# Mutating a nanobody against an alphaproteobacterial tail assembly chaperone

The target is a tail assembly chaperone from Alphaproteobacteria.

Target sequence: MDFDDQLRRYFGTDDLTTIAPTTLEVGIDRMKVDFGMEKDSSRKFALWTLMYMFGAAPDLDVAFKSEEDREAARDFMDMMAKAAGE

Starting nanobody, numbered sequentially along the chain: QVQLVETGGGLVQPGGSLRLSCTASGYRIIAHFMNWVRQAPGKGLEWLSGILGNVGLIYYVDSVKGRFTISRDNAKNTLYLQMNSLQPDDTAVYFCARSPEGRVMSTEFDYWGQGTQVTVSS

A model of the two together, with the target as the first chain:
């Protein structure tokens, strides 16, 4: 599932510039519910990365039980910080 | 330990400009909804602008659109507010503040800076 598909799923649009504040909060709340219910580790990690991009990701110790998943999440955060700051 | 430190306030004449800075430590500002708020003498808090997460969505209250510009330098972990066409009604203490996880357009913030005074007076 690519990023645009996720935007359409949670916000009803793939155009970030058109997301109203109320639509944004409703979509984020749905992400949180879906994350809490997700049992597949790959889908759970993908949803965490989406939440991270929207400032809504839970802390790694809350989000992931395995150290492997926490390290992958740290690598993702480092990658995103490098892309944003360079 | 999360800290937010505002700088850049001061005294300006009407029509003037100032740029406020907020340097964060203990976390990455790109991972949160970061906000500017102000409190004029004897008044409540007024939310002004915010910038959200990696996606970088930007929102303004109508009264400052076109005059104020929020931005950030993610490498420096620093949030900015460029304020132009300042008027006496803009006199206030300005704060940067972090929204709670996943909250946008909230009046509740989990971390605040100490504030920086902006005074617009002839």
């Amino acid at each position: 599932m690519d990023f645009d598909d996720q935007l359409r799923r949670y916000f009803g649009t793939d155009d970030l510039t058109t997301i109203a504040p109320t639509t944004l909060e409703v979509g984020i709340d749905r992400m949180k519910v879906d994350f809490g219910m997700e049992k597949d580790s790959s889908r759970k990690f993908a949803l965490w990365t989406l939440m991270y991009m929207f400032g809504a990701a839970p802390d790694l110790d809350v989000a992931f039980k395995s150290e492997e998943d926490r390290e992958a999440a740290r690598d993702f955060m480092d990658m995103m910080a490098k892309a944003a700051g360079e | 330990q999360v800290q937010l430190v505002e700088t850049g306030g001061g005294l300006v004449q009407p029509g003037g400009s100032l740029r406020l800075s907020c340097t964060a430590s203990g976390y990455r500002i790109i991972a949160h909804f970061m906000n500017w708020v102000r409190q004029a003498p004897g008044k409540g808090l007024e939310w002004l602008s915010g910038i959200l997460g990696n996606v970088g969505l930007i929102y303004y209250v109508d009264s400052v659109k076109g005059r104020f510009t929020i931005s950030r330098d993610n490498a420096k972990n620093t949030l900015y507010l460029q304020m132009n066409s300042l008027q006496p009604d803009d006199t206030a203490v300005y704060f940067c503040a972090r929204s709670p996880e996943g909250r946008v357009m909230s009046t509740e913030f989990d971390y605040w800076g100490q504030g920086t005074q902006v005074t617009v007076s002839s």

All structures and outcomes here are computed rather than measured, so real binding may differ.

## E101D

Q: Glu101, in the binder's CDR3, hydrogen-bonds through its backbone to target Lys32 and rests against target Ala56 and Pro58. What does shortening it to aspartate do?

A: The prediction is essentially unchanged, and the parent sequence stays. Asp101 loses Pro58 but retains Ala56 and the backbone bond, suggesting that the extra reach adds little.

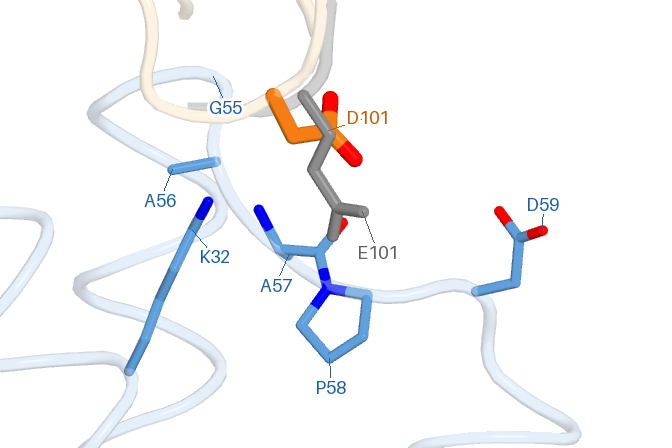
E101D, with the old side chain gray, the new one orange and target residues, including Lys32, Ala56 and Pro58, blue. Dashes in these pictures mark polar contacts in a single prediction; a bond that most other predictions lack is treated as absent in the text.

## A31I+Y59E

Q: Binder Ala31 in CDR1 touches target Tyr52. In CDR2, Tyr59 lies against target Pro21 and Leu24 and hydrogen-bonds to the backbone of target Ile19. What if they become isoleucine and glutamate?

A: The mutant is predicted to bind far more weakly and is dropped. The model cannot place it reliably. Crowding at position 31 or losing the ring at 59 could be responsible, but the pair does not separate them.

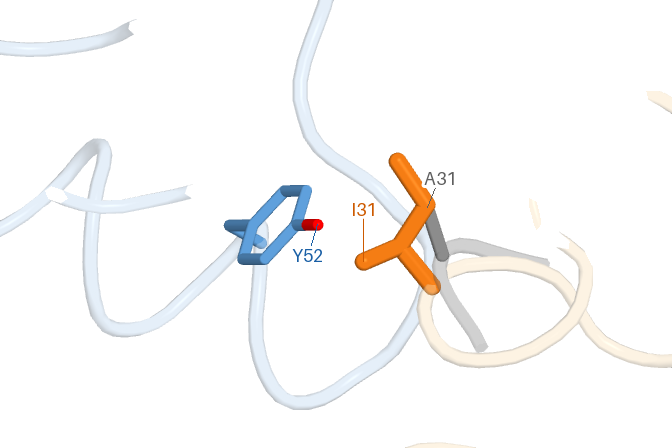
A31I beside target Tyr52, with the mutant laid onto the parent's pose.

## L52V

Q: Leu52 in CDR2 contacts the target's hydrophobic Leu24 and Phe54. How does the smaller valine fare?

A: It comes out ahead in the prediction, and L52V joins the parent sequence. Val52 keeps both partners, while binder Phe33 gains contact with target Leu24, Ile28 and Gly55. The shorter side chain may let the surrounding surfaces settle together.

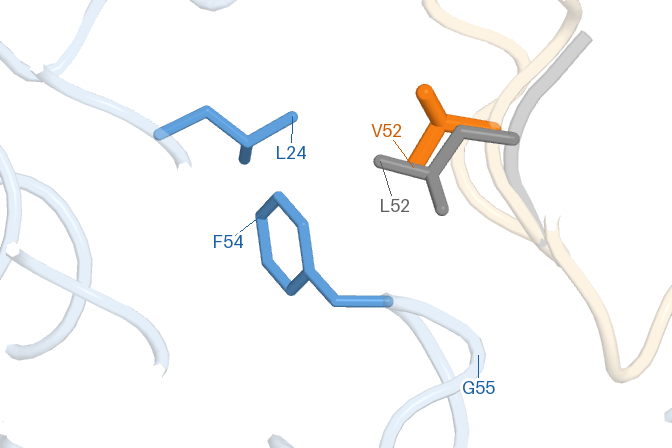
L52V with target Leu24, Phe54 and Gly55.

## V55W

Q: Val55 in CDR2 sits against target Met53 and Phe54, sharing a backbone-to-backbone hydrogen bond with Met53. What happens with tryptophan?

A: The mutation is expected to reduce affinity, so valine stays. Trp55 keeps those interactions and adds target Phe3 and Leu16, and binder Leu57 reaches Phe54. However, binder Asn54 and Asn74 lose target Met80 and Ala84, respectively. The large ring may gain local contact by levering the binder away from that helix.

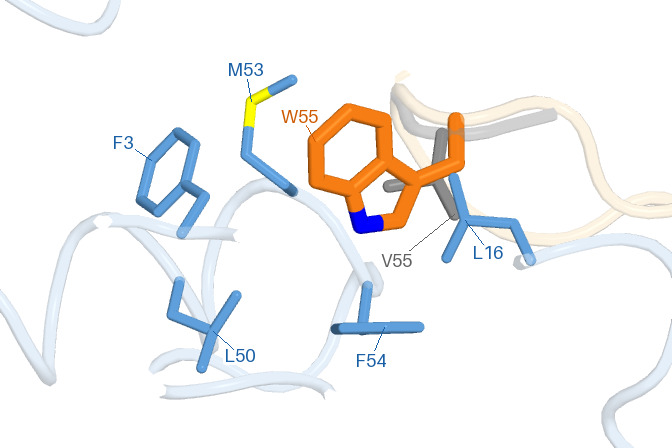
V55W among target Phe3, Leu16, Met53 and Phe54.

## G102S

Q: Gly102 in CDR3 only grazes target Glu25, Ile28 and Lys32. What does a small polar serine change?

A: The two designs are about level by the score, and glycine remains. Ser102 hydrogen-bonds to the target backbone at Phe54 and Gly55, and binder Val55 reaches target Leu16. Meanwhile, binder Phe33 loses Ile28 and Gly55, and binder Glu101 loses its backbone bond to Lys32. Gains and losses plausibly cancel.

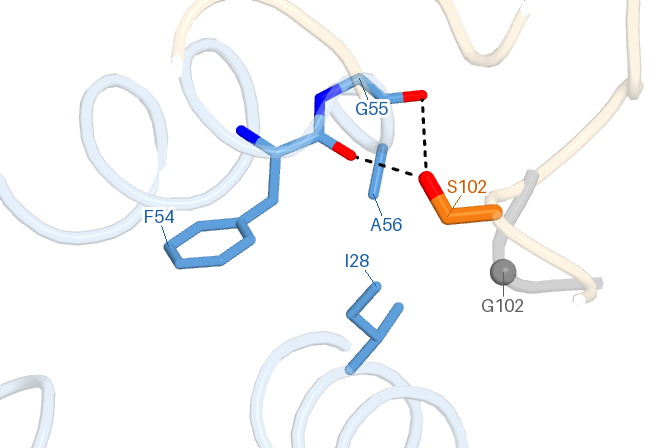
G102S with target Ile28, Phe54, Gly55 and Ala56.

## Y59K

Q: Binder Tyr59 covers target Pro21 and Leu24 while bonding to the backbone of target Ile19. How does lysine do in its place?

A: It is predicted to destabilize the complex greatly and is discarded. No dependable binding arrangement emerges. Lysine can donate hydrogen bonds, but its flexible, charged chain is probably a poor substitute for a flat ring on this nonpolar patch.

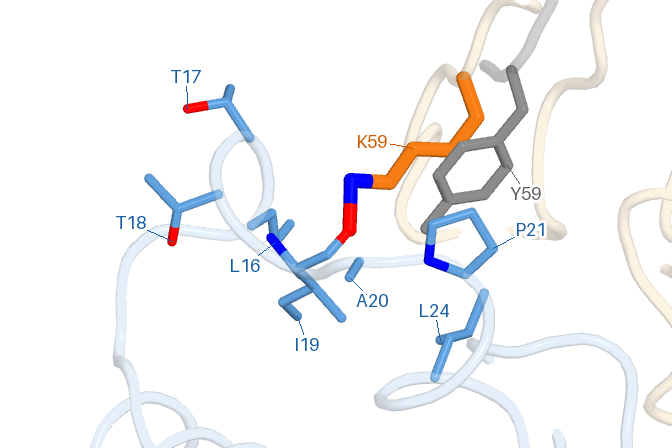
Y59K near target Ile19, Ala20, Pro21 and Leu24.

## L57W

Q: Leu57 in CDR2 meets target Leu16 and Ile19. What comes of swapping it for tryptophan, a larger hydrophobic residue?

A: The mutant falls far behind in the prediction, and leucine is retained. Its position on the target is too uncertain to assign contacts. One possibility is that the rigid ring is too bulky for this site.

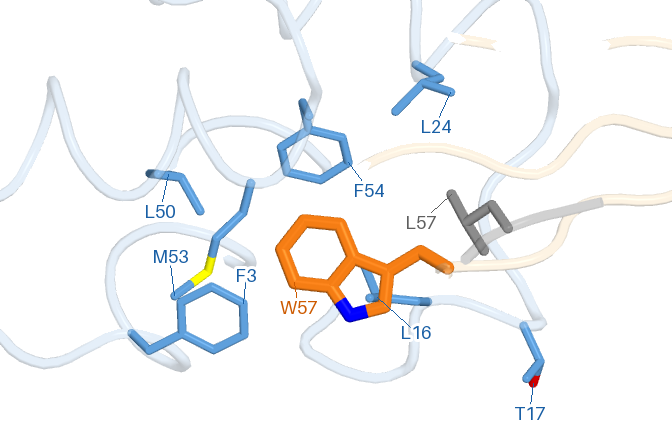
L57W near target Phe3, Leu16, Leu24 and Phe54.

## Y59D

Q: Aspartate now replaces binder Tyr59, the partner of target Ile19, Pro21 and Leu24. What does a short, acidic side chain do here?

A: Predicted binding is much weaker, so the parent sequence keeps tyrosine. The model finds no convincing fit. Since both lysine and aspartate fare badly, losing the tyrosine's ring and hydrogen bond likely matters more than the sign of the new charge.

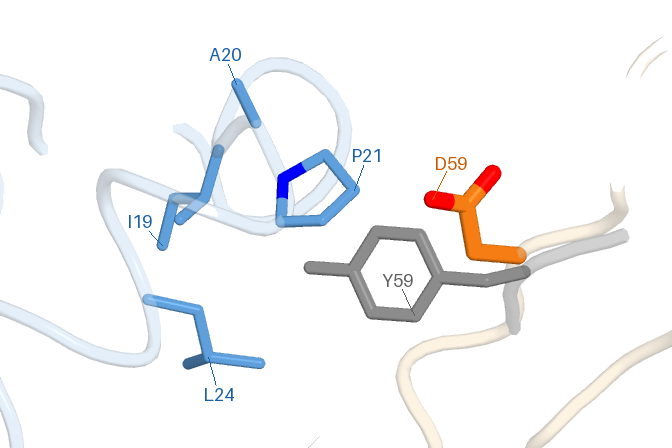
Y59D with target Ile19, Ala20, Pro21 and Leu24.

## V104R

Q: Val104 in CDR3 nestles against target Pro21, Leu24 and Glu25, with a hydrogen bond from its backbone to Glu25. What if it becomes arginine?

A: The mutant is inferior by the score and is set aside. Arg104 touches target Glu25 and Ile28 and bonds to the backbone of target Phe54, but gives up Pro21, Leu24 and the original hydrogen bond. A salt bridge from binder Glu101 to target Lys32 also disappears. Compact valine seems better matched to this helix face.

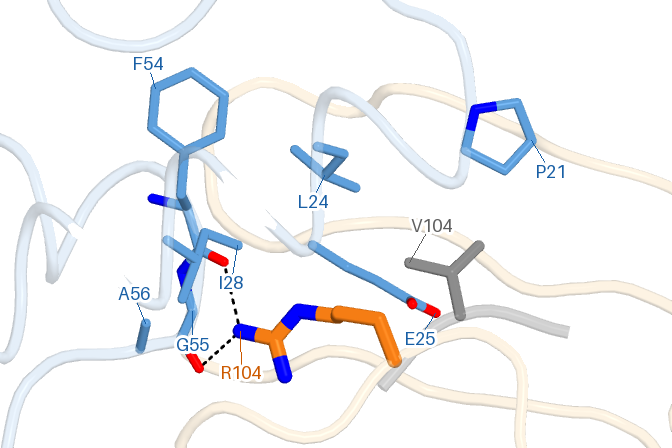
V104R with target Pro21, Leu24, Glu25, Ile28 and Phe54.

## G53T+V55Y

Q: In CDR2, Gly53 lightly brushes target Met53, Phe54 and Gly55, while binder Val55 leans on Met53 and Phe54 and bonds to the Met53 backbone. How do threonine and tyrosine fare together?

A: They are expected to reduce affinity sharply, and neither is kept. The modelled complex is too uncertain to read. Both mutations add bulk where the backbones approach closely, so crowding is plausible, though neither can be singled out.

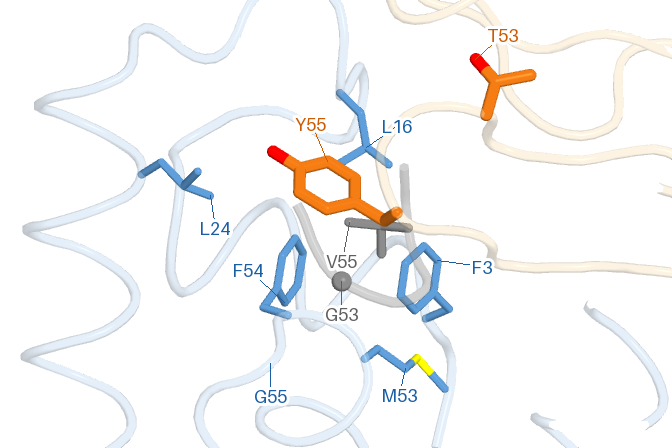
G53T+V55Y near target Phe3, Leu16, Met53, Phe54 and Gly55.

## G53A

Q: What if binder Gly53, skimming target Met53, Phe54 and Gly55, gains just the methyl group of alanine?

A: Predicted affinity hardly moves, and the parent sequence stands. Ala53 makes contact with Phe54. There appears to be room for a methyl group, but little reward for adding one.

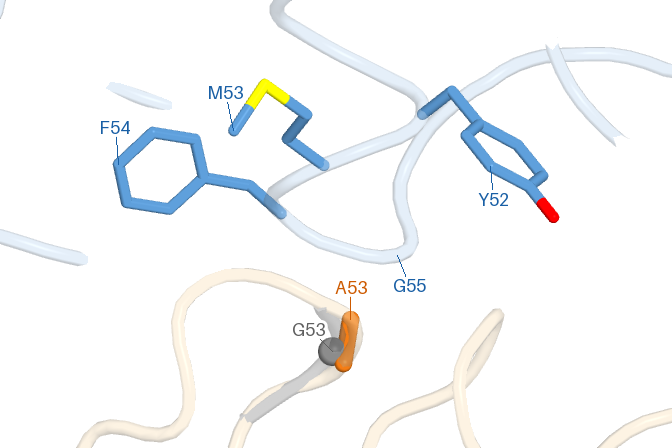
G53A beside target Tyr52, Met53, Phe54 and Gly55.

## L57T

Q: Binder Leu57 rests on target Leu16 and Ile19. What is the effect of a smaller, more polar threonine?

A: The prediction is roughly a tie, so leucine stays. Thr57 has only a faint contact with Leu16, which binder Val55 now touches. That neighbor may compensate, or leucine's contacts may simply contribute little.

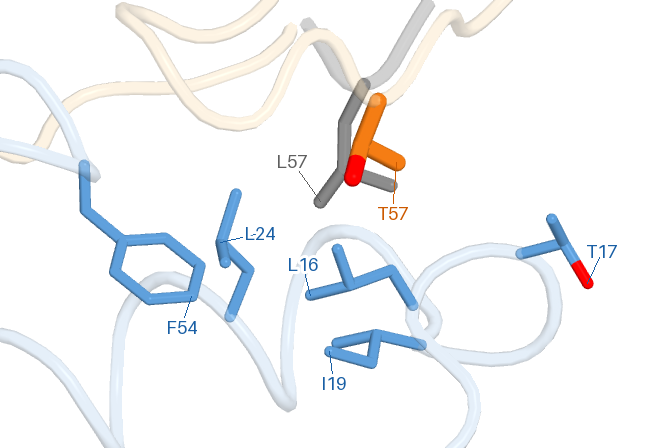
L57T with target Leu16, Ile19, Leu24 and Phe54.

## R103N

Q: In the parent's current model, Arg103 in CDR3 makes only glancing contact with target Glu25. What follows from changing it to neutral asparagine?

A: The mutant is predicted to bind about as well and is not adopted. Asn103 has no consistent partner. Binder Val55 gains target Leu16, while binder Glu101 loses its salt bridge to target Lys32. The arginine seems to carry little of the interface.

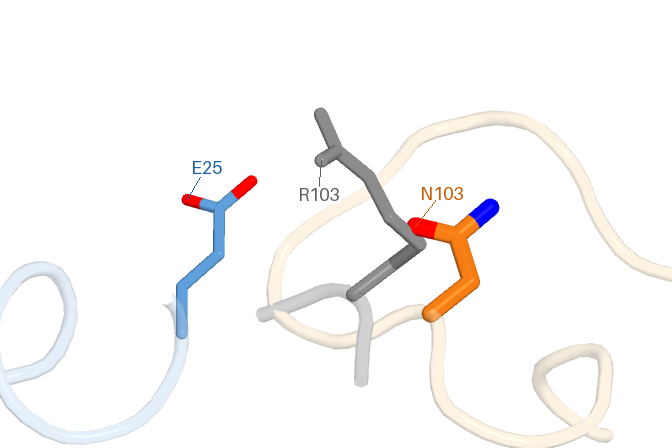
R103N near target Glu25.

## F33L+V104N

Q: Phe33 in CDR1 contacts target Leu24, Ile28 and Gly55. Binder Val104 meets target Pro21, Leu24 and Glu25 and bonds to the last through its backbone. What do leucine and asparagine do in their places?

A: The pair is predicted to destabilize the complex severely and is left behind. No trustworthy placement is found. Polar asparagine may suit Pro21 and Leu24 poorly, but its effect cannot be separated from that of F33L.

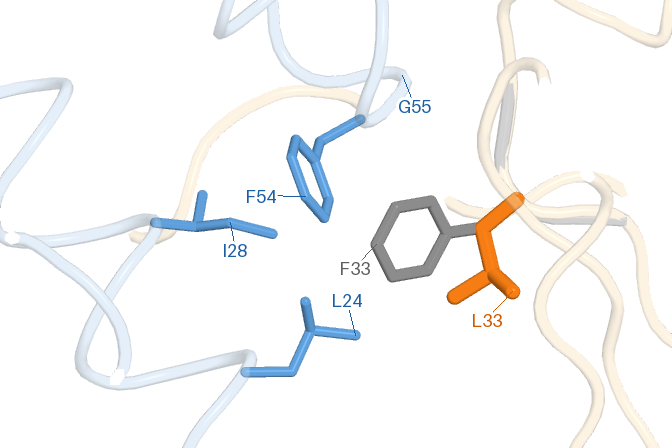
F33L with target Leu24, Ile28, Phe54 and Gly55, the mutant laid onto the parent's pose.

## N54I+M105E

Q: Asn54 in CDR2 touches target Met53 and Met80 and shares a backbone hydrogen bond with Met53. Met105 in CDR3 touches target Pro21. What if they become isoleucine and glutamate?

A: This mutant is predicted to bind more tightly and becomes the parent sequence. Ile54 preserves the old interactions and adds target Tyr52, while Glu105 still meets Pro21. A hydrophobic side chain plausibly suits the methionines and tyrosine better than an amide does, although either mutation could account for the gain.

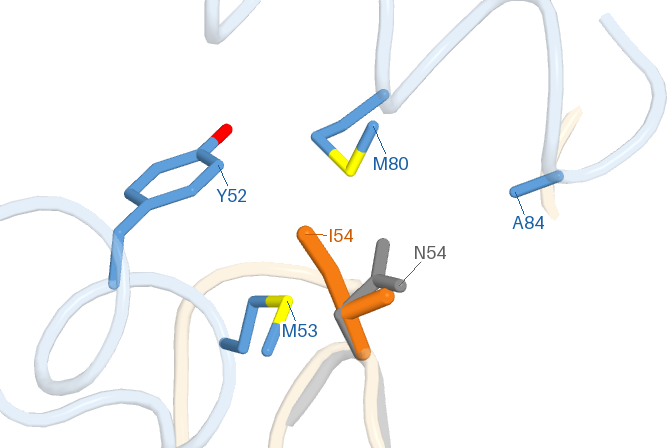
N54I among target Tyr52, Met53, Met80 and Ala84.

## F33I

Q: Binder Phe33 lies against target Leu24, Ile28 and Gly55. How does trading its ring for a branched isoleucine turn out?

A: The mutation is expected to enhance affinity and is carried forward. Ile33 merely skims target Phe54 and Gly55. Binder Arg103 settles against target Glu25, and framework Asn74 loses a hydrogen bond to the backbone of target Ala84. These contacts do not readily explain the improvement.

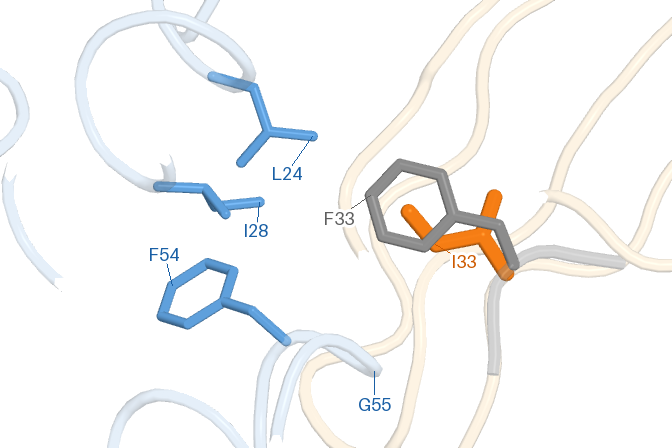
F33I with target Leu24, Ile28, Phe54 and Gly55.

## L57W in the updated parent sequence

Q: With Ile33, Ile54 and Glu105 now in the binder, its Leu57 contacts target Leu16. What does tryptophan do in this setting?

A: It is far inferior by the score and is rejected. Trp57 spreads across target Leu16, Ile19, Leu24 and Phe54, while binder Tyr59 loses target Ala20. The ring may disturb the tyrosine's fit, though that small loss hardly explains so large a drop.

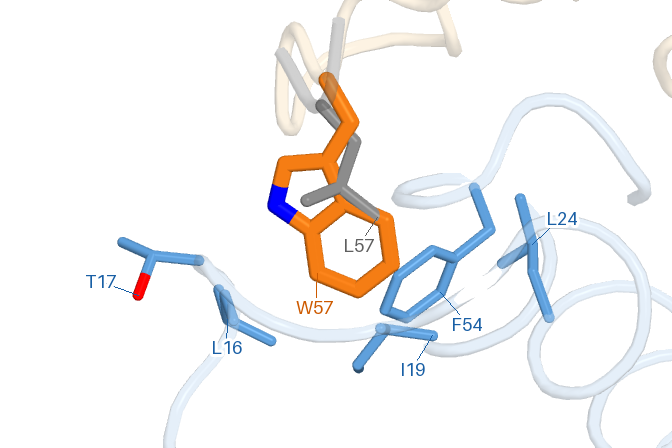
L57W among target Leu16, Ile19, Leu24 and Phe54.

## The resulting design

The best design carries F33I+L52V+N54I+M105E and comes out far ahead of the starting nanobody in the prediction, with a confidently modelled interface.

Final sequence: QVQLVETGGGLVQPGGSLRLSCTASGYRIIAHIMNWVRQAPGKGLEWLSGIVGIVGLIYYVDSVKGRFTISRDNAKNTLYLQMNSLQPDDTAVYFCARSPEGRVESTEFDYWGQGTQVTVSS

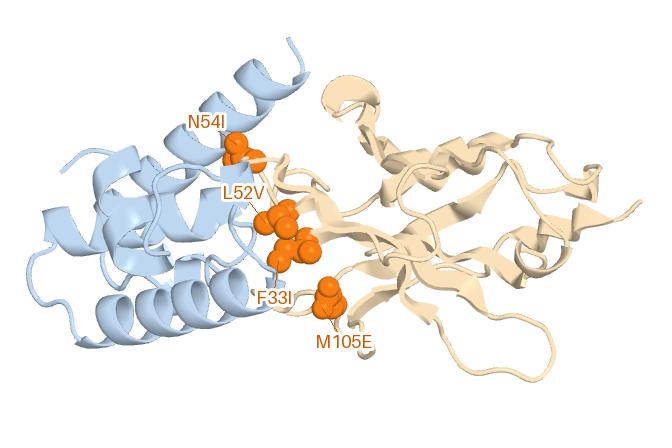
The whole final complex, with the target pale blue, the binder pale orange and side chains that differ from the start as orange spheres.

## What this target wants from a binder

The predictions favor modestly sized hydrophobic side chains in CDR2, supported by backbone hydrogen bonds. Binder Val52 covers target Leu24 and Phe54, while binder Ile54 and Val55 bond to the backbone of target Met53 and touch the nonpolar residues around it. Ile54 is supported only as a pair with binder Glu105.

Around target Pro21 and Leu24, the preferred binder residues are an aromatic Tyr59, which also bonds to the target backbone, and a compact Val104. In CDR1, isoleucine is favored over phenylalanine at position 33, for unclear reasons. Binder positions 101 to 103 look more forgiving, as does a small change at 53 or a smaller side chain at 57.

The predictions argue against a charged residue at binder position 59, arginine at 104 and tryptophan at 55 or 57. On this target, a side chain that touches more residues does not necessarily improve predicted binding.